# Fitting a minibinder to the helix and sheet of a DUF4177 protein

A tryptophan projects from a helix near the end of the target, a DUF4177 domain-containing protein from Prevotellaceae. With neighbouring phenylalanines, it forms an aromatic patch beside a sheet rich in charged side chains.

Target sequence: MWGIYYKVNGKGQYKNYMDGTYTEMKKASDELIARATAKGFKMIRRAQGTGGVNLTYSDGKTRVEIVYVENERDREWLAFFDKCQAEREAKAA

Starting minibinder, 89 residues: SKSISSEKFKKLLEEFAINAILYAERQGLNLYDEINEMFDNAISLVDEGKTDKEVLKELKKYAKSKGNKELVIYYEYFLKYYKIQLAKQ

The two are predicted to dock like this:
Amino acid sequence: MWGIYYKVNGKGQYKNYMDGTYTEMKKASDELIARATAKGFKMIRRAQGTGGVNLTYSDGKTRVEIVYVENERDREWLAFFDKCQAEREAKAA
Amino acid sequence: SKSISSEKFKKLLEEFAINAILYAERQGLNLYDEINEMFDNAISLVDEGKTDKEVLKELKKYAKSKGNKELVIYYEYFLKYYKIQLAKQ
């Protein structure tokens, strides 16, 4: 299962805006992109990795970030970072 | 294997940066601009022909130069991620 969320100028929901299949998330992303480009926004960054896509659009004043991720990959990344943080904290103790 | 190809290393930088920003935000830190700047700089060095090892050295210098302890922490997390990926090759 995939989730999608978006941010305006680095602010927004950290919880998924909606959940579904990759195809549904891509469709939601394409609709957001279409609205942004209709307002004169242009892509300034594209990042893709295993189980995730992050797109950034801007009109020079406002940034919109569209993120969709595969939920299991997101949990794996959380586990990686939690482990790193725990190891770091253990060494500092 | 002693190194990661430029093409693969760029993908590691991109994937890590996305997820590091998300993790930092879940920890209550807004590092969006700082992490993007640091990792965009690293990606630029790859595009200039620097090796993974050269980019790691410059990434460390960059993180330390910013006077932000969180960037040094996230450099160290990237180094762990890089070592895991290197071992899997």

All structures and binding changes here were predicted by computer, and none was measured in the lab.

The binder's first and fourth helices met the target's aromatic patch of Trp77, Phe80 and Phe81, while its first and second helices lay against the sheet. Each variant made replacements in the baseline, the best binder up to that point.

## The first helix and the sheet's edge

L22K left predicted affinity about the same. The binder's leucine had only grazed target Val67, whereas lysine rested on Tyr14 and formed a salt bridge with Asp74. Binder Arg26 lost its own bridge to that aspartate, so one ion pair may simply have replaced another. The starting design stayed.

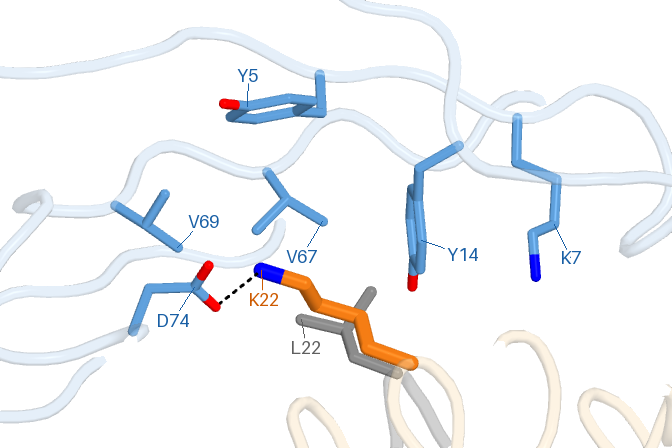
L22K near target Tyr14, Val67 and Asp74, with the old side chain gray, the new one orange and target residues blue. In every panel, a dashed line is a polar contact in that particular model; only those that persist from model to model count as bonds in the text.

E25D/L29E/Y77W ranked higher and became the baseline. The binder's shorter Asp25 kept the salt bridge to target Lys7 and added backbone-mediated hydrogen bonds with Gln13 and Tyr14. Binder position 29 still had no lasting contact, while the new tryptophan lay against target Phe81 and Cys84, exchanging Arg88 for Gln85. The aspartate's closer fit is a plausible contributor, but no replacement was isolated.

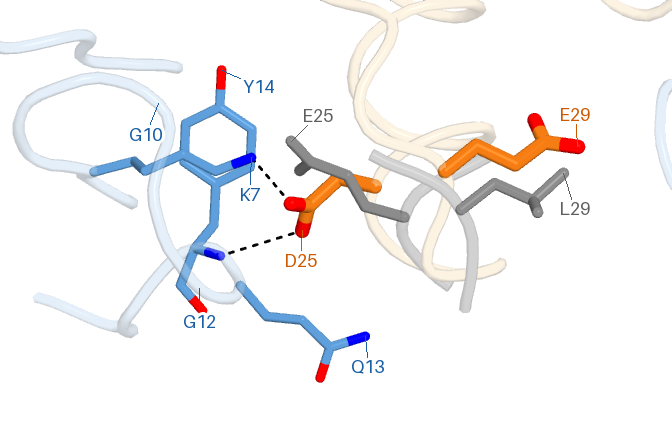
E25D and L29E beside target Lys7, Gly10, Gln13 and Tyr14.

A20I/N30R/K80E ranked level with the baseline and was set aside. Isoleucine touched target Phe81 as alanine had, and arginine merely brushed Gly12. Glutamate gave up the lysine's salt bridge to target Glu87 and leaned on Phe80. Gains and losses may have cancelled.

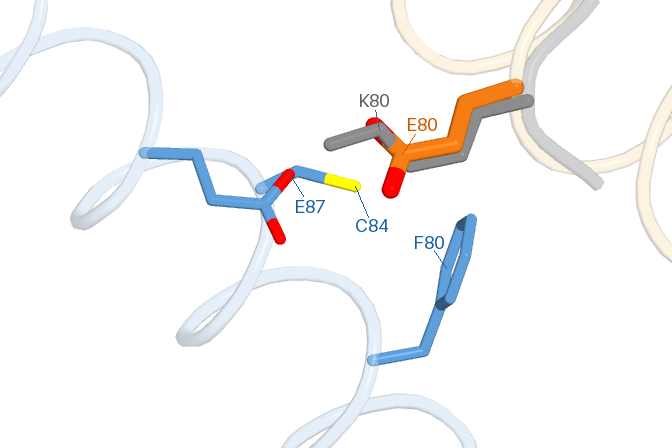
K80E with target Phe80, Cys84 and Glu87.

With D25V, predicted affinity fell. Valine still touched target Tyr14, but the salt bridge to Lys7 and the hydrogen bonds with Gln13 and Tyr14 disappeared. A hydrocarbon side chain apparently could not stand in for a carboxylate at this polar edge.

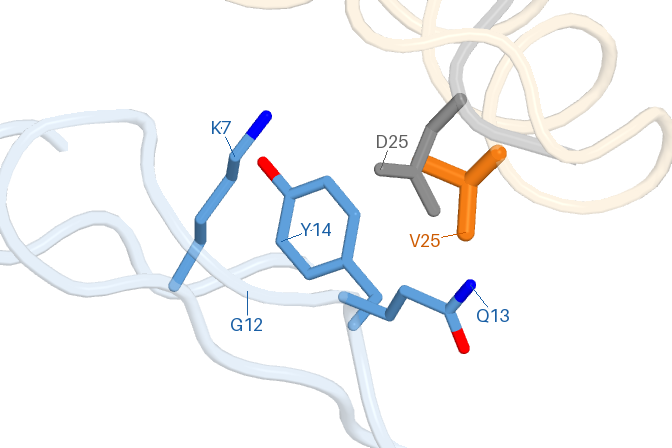
D25V next to target Lys7, Gln13 and Tyr14.

## Across the sheet to the target helix

L22A/D40T/K80Q ranked far lower. Alanine lost the leucine's packing against target Tyr14 and Val69, and the other replacements removed salt bridges to Arg45 and Glu87. Binder Ile18 also slipped off target Ala47 and Gln48. The interface seems to have loosened broadly, though the blame cannot be divided.

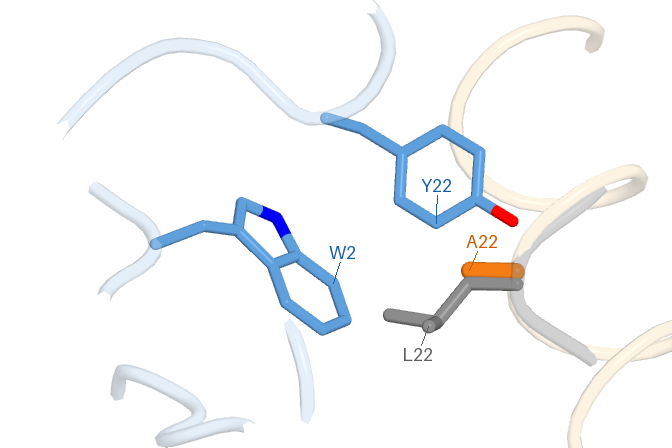
L22A, with the old binder laid onto the new pose and target Trp2 and Tyr22 drawn.

N36D was predicted to diminish binding. The binder's asparagine had hydrogen-bonded to target Arg45, and aspartate turned this into a salt bridge, so the contacts alone do not explain the drop. Binder Asp40 already paired with that arginine, and another acid may not have repaid the cost of shedding water.

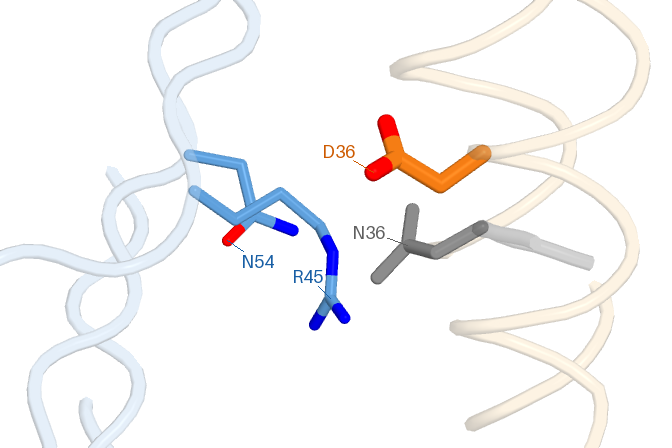
N36D with target Arg45 and Asn54.

R26Y lowered predicted affinity. Tyrosine settled against target Leu78 but surrendered the arginine's salt bridge to Asp74, suggesting that charge pairing was worth more here than the added hydrophobic contact.

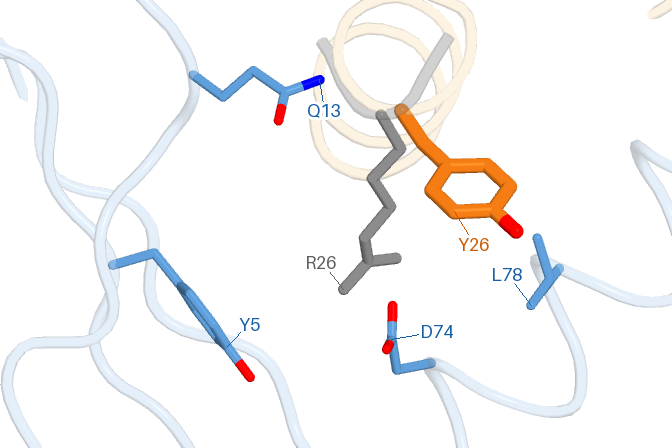
R26Y among target Tyr5, Gln13, Asp74 and Leu78.

L22I/N36H/D40Q ranked below the baseline. Isoleucine touched target Val67 in place of Tyr14 and Val69. Histidine lay against target Arg45 without the asparagine's hydrogen bond, and glutamine lost the salt bridge to it. Stripping that arginine of polar partners is a likely cost, although the altered packing could also have mattered.

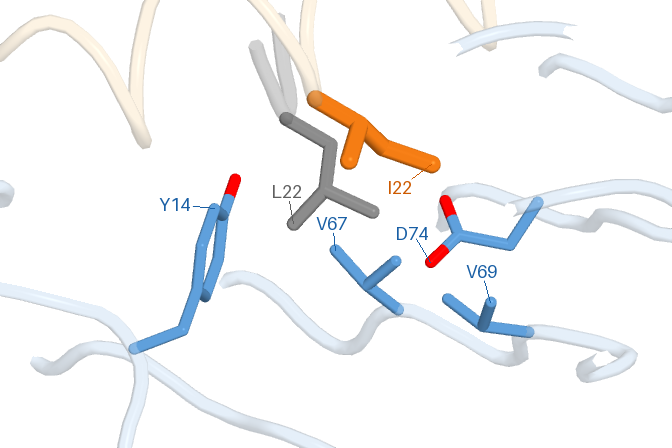
L22I near target Tyr14, Val67, Val69 and Asp74.

## Around the aromatic patch

N19Y was predicted to boost binding and was carried forward. Asparagine had touched only target Trp77. Tyrosine kept that contact, extended to Val69, Arg73 and Asp74, and hydrogen-bonded to the backbone of Gly51. A large ring with a polar tip appears well suited to spanning the space between the target's helix and its glycine-rich loop.

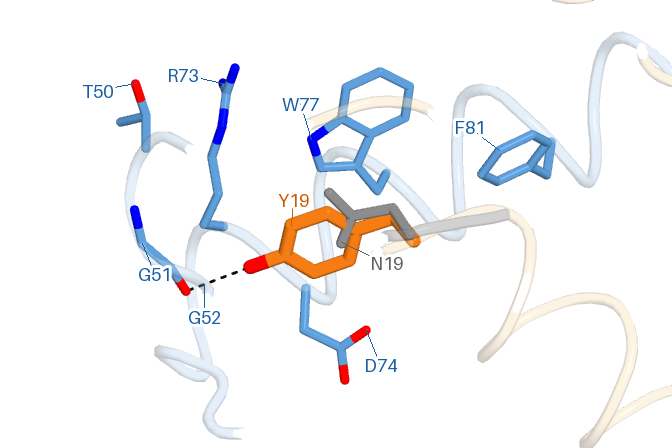
N19Y with target Gly51, Arg73, Asp74 and Trp77.

Y23F made little difference to predicted affinity, and the tyrosine was retained. Phenylalanine preserved the packing against target Leu78 and Phe81 while losing the hydrogen bond to Asp82. The ring therefore seems to matter more than its hydroxyl.

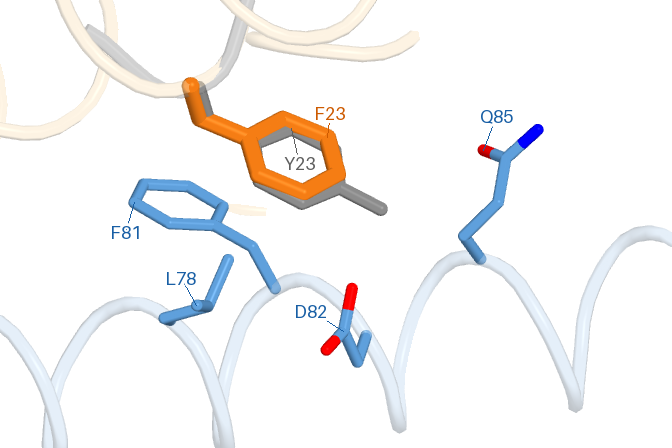
Y23F beside target Leu78, Phe81, Asp82 and Gln85.

E14K left the ranking essentially unchanged and was not kept. Both side chains only skimmed target Gln48, which may be why reversing the charge was tolerated.

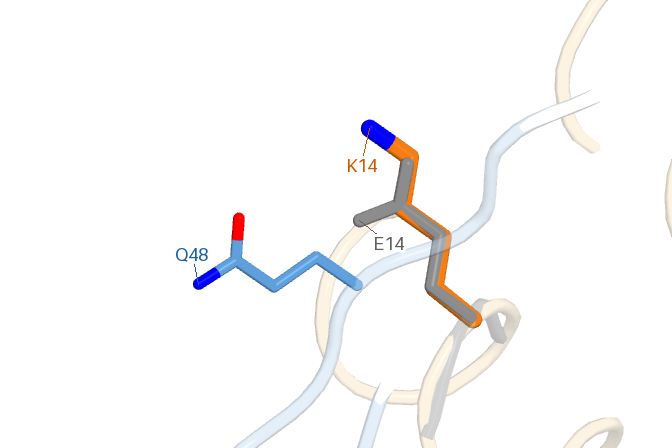
E14K near target Gln48.

With K80E alone, predicted affinity rose, giving a new baseline. The lysine's salt bridge to target Glu87 vanished and glutamate found no steady partner, so local contacts do not explain the gain. Farther away, binder Tyr19 added hydrogen bonds to the backbone of target Thr50 and Gly52. The benefit may be indirect and depend on context, since the earlier variant containing K80E lacked that tyrosine, carried other replacements and brought no gain.

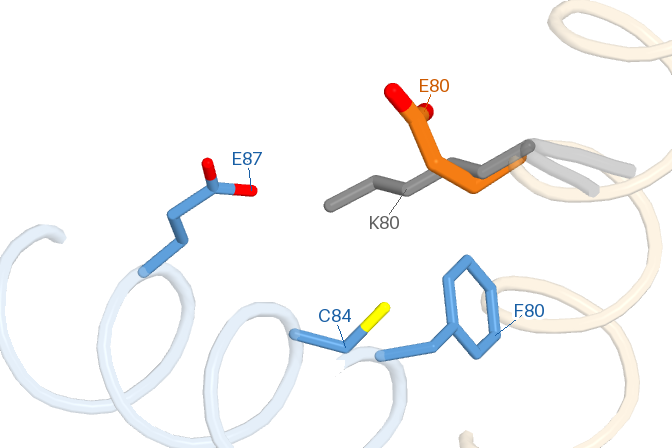
K80E alongside target Phe80, Cys84 and Glu87.

## The second helix and its neighbours

L22K/N30D/Y32Q ranked lower. Lysine again took target Asp74 away from binder Arg26. Aspartate lost the asparagine's hydrogen bond to the backbone of target Gly10, and glutamine lost the tyrosine's contacts with Thr56 and Glu65. Any of these could have contributed.

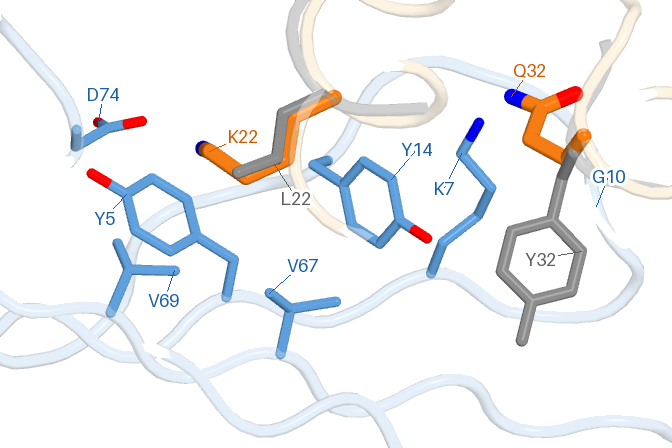
L22K and Y32Q with target Lys7, Tyr14, Val67, Val69 and Asp74.

Y32Q by itself reduced predicted affinity. Glutamine touched target Tyr14 but reproduced neither the tyrosine's hydrogen bond to Thr56 nor its packing against Glu65. Binder Tyr19 also lost its bonds to target Thr50 and Gly52. The reach and flat ring of binder Tyr32 probably help seat the second helix on the sheet.

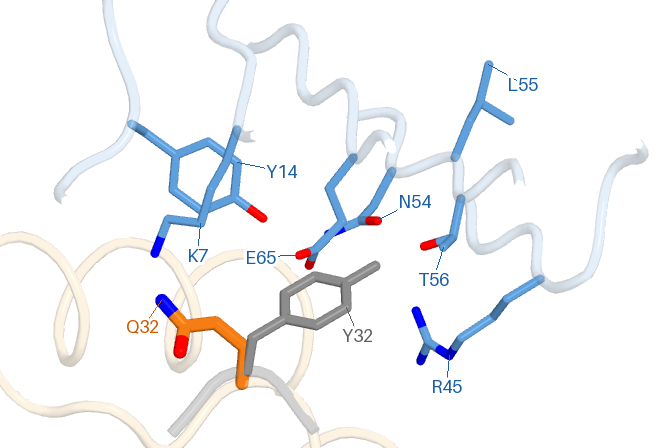
Y32Q near target Tyr14, Thr56 and Glu65.

Predicted affinity fell sharply with E14L/Y19R/Y32K. Leucine gained packing on target Ala47 and Gln48. Arginine paired with target Asp74 and kept the hydrogen bond to Gly51, but not those to Thr50 and Gly52. Lysine paired with target Glu65, yet lost the Thr56 bond and sat close to the positive Arg63. New salt bridges apparently could not make up for the missing tyrosines, though the replacements were not separated.

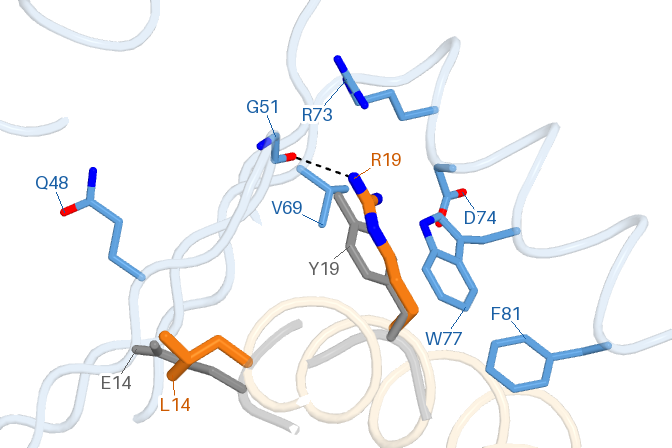
Y19R and E14L with target Gln48, Gly51, Asp74 and Trp77.

F16M/N36Y/I73Q was predicted to diminish binding. Methionine met target Trp77 and Phe81 as phenylalanine had, and glutamine added a hydrogen bond to Arg88. The new tyrosine touched target Arg45 without the asparagine's hydrogen bond, and binder Tyr19 lost part of its hold on the loop. The result fits a preference for asparagine at binder position 36 without proving it.

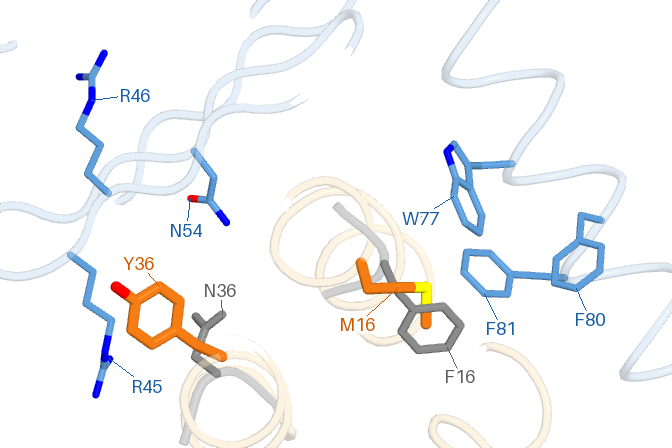
F16M and N36Y beside target Arg45, Trp77 and Phe81.

## Where the strands meet the loops

D25A ranked far lower. Alanine touched target Lys7 and Tyr14 but made neither the aspartate's salt bridge nor its hydrogen bonds, and binder Tyr19 lost its bonds to target Thr50 and Gly52. Together with the valine variant, this suggests that nonpolar contact is a poor substitute for the acid at this position.

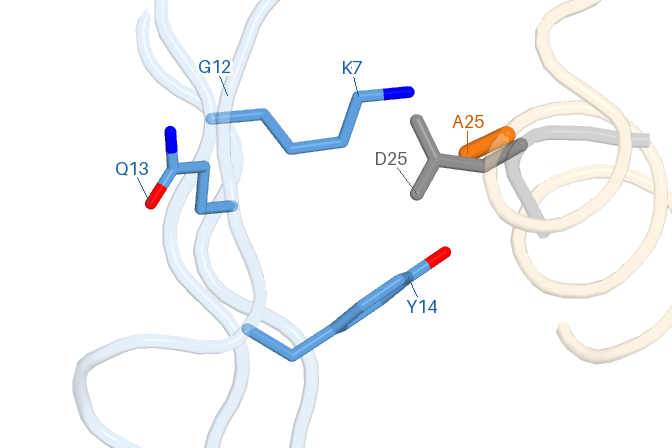
D25A with target Lys7, Gly12, Gln13 and Tyr14.

Predicted affinity held steady with I18F, which was not adopted. The larger ring kept target Gln48 and Asn54, left Ala47 and spread over Gly49, Gly52 and Val53. Meanwhile, binder Tyr19 lost its hydrogen bonds to target Gly51 and Gly52, perhaps offsetting the wider packing.

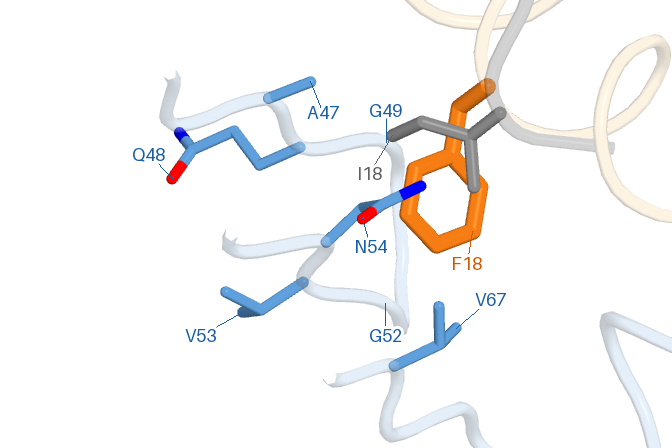
I18F among target Ala47, Gln48, Gly49, Gly52, Val53 and Asn54.

E14S ranked lower. Serine hydrogen-bonded to the backbone of target Gln48, which glutamate had hardly reached. However, binder Tyr19 lost its bonds to target Thr50 and Gly52, and binder Ile84 left target Phe80. Because lysine had been tolerated here, a small shift in the binder's seating seems a likelier cause than the loss of negative charge.

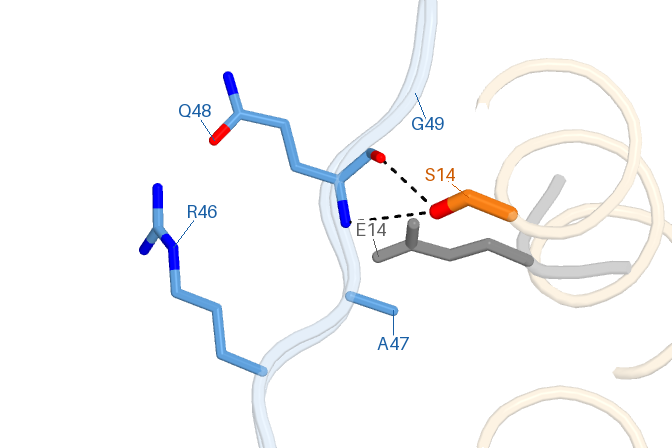
E14S next to target Arg46, Ala47, Gln48 and Gly49.

## The whole interface

The best design carried N19Y/E25D/L29E/Y77W/K80E. It ranked far higher than the start, and its interface was predicted with confidence.

Final sequence: SKSISSEKFKKLLEEFAIYAILYADRQGENLYDEINEMFDNAISLVDEGKTDKEVLKELKKYAKSKGNKELVIYYEWFLEYYKIQLAKQ

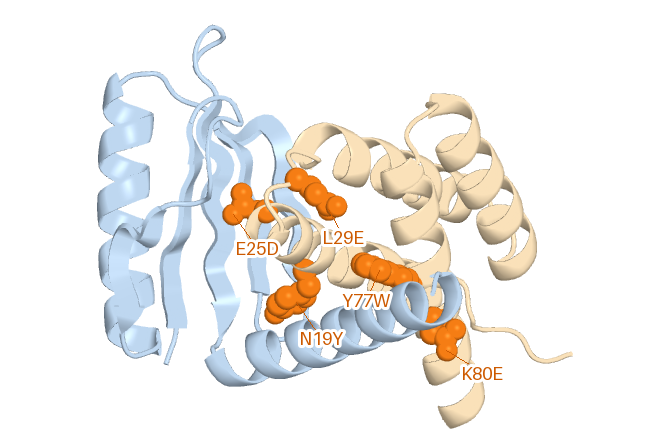
The final complex, with the target pale blue, the binder pale orange and side chains that differ from the start as orange spheres.

The predictions favor a binder whose first helix combines hydrophobic packing with well-placed polar groups. Binder Tyr19 reaches from target Trp77 to the backbone of the glycine-rich loop, binder Asp25 engages target Lys7 and the nearby backbone, and binder Arg26 pairs with target Asp74. Between them, binder position 23 accepts tyrosine or phenylalanine, and nothing tried improved on leucine at 22. Binder Phe16, Trp77 and Tyr81 cover the aromatic patch, although their individual contributions were not tested.

Against the sheet, the predictions favor binder Tyr32 for target Thr56, and a neutral binder Asn36 beside an acidic Asp40 for target Arg45. Glutamate was preferred to lysine at binder position 80 with Tyr19 present, despite making no steady contact.

The changes to avoid in the binder are nonpolar residues at 25, removal of the tyrosine at 19 or 32, and replacements that leave target Asp74 or Arg45 without their polar partners. An extra salt bridge or hydrogen bond was no guarantee of higher predicted affinity, so each new contact is best weighed against those it displaces.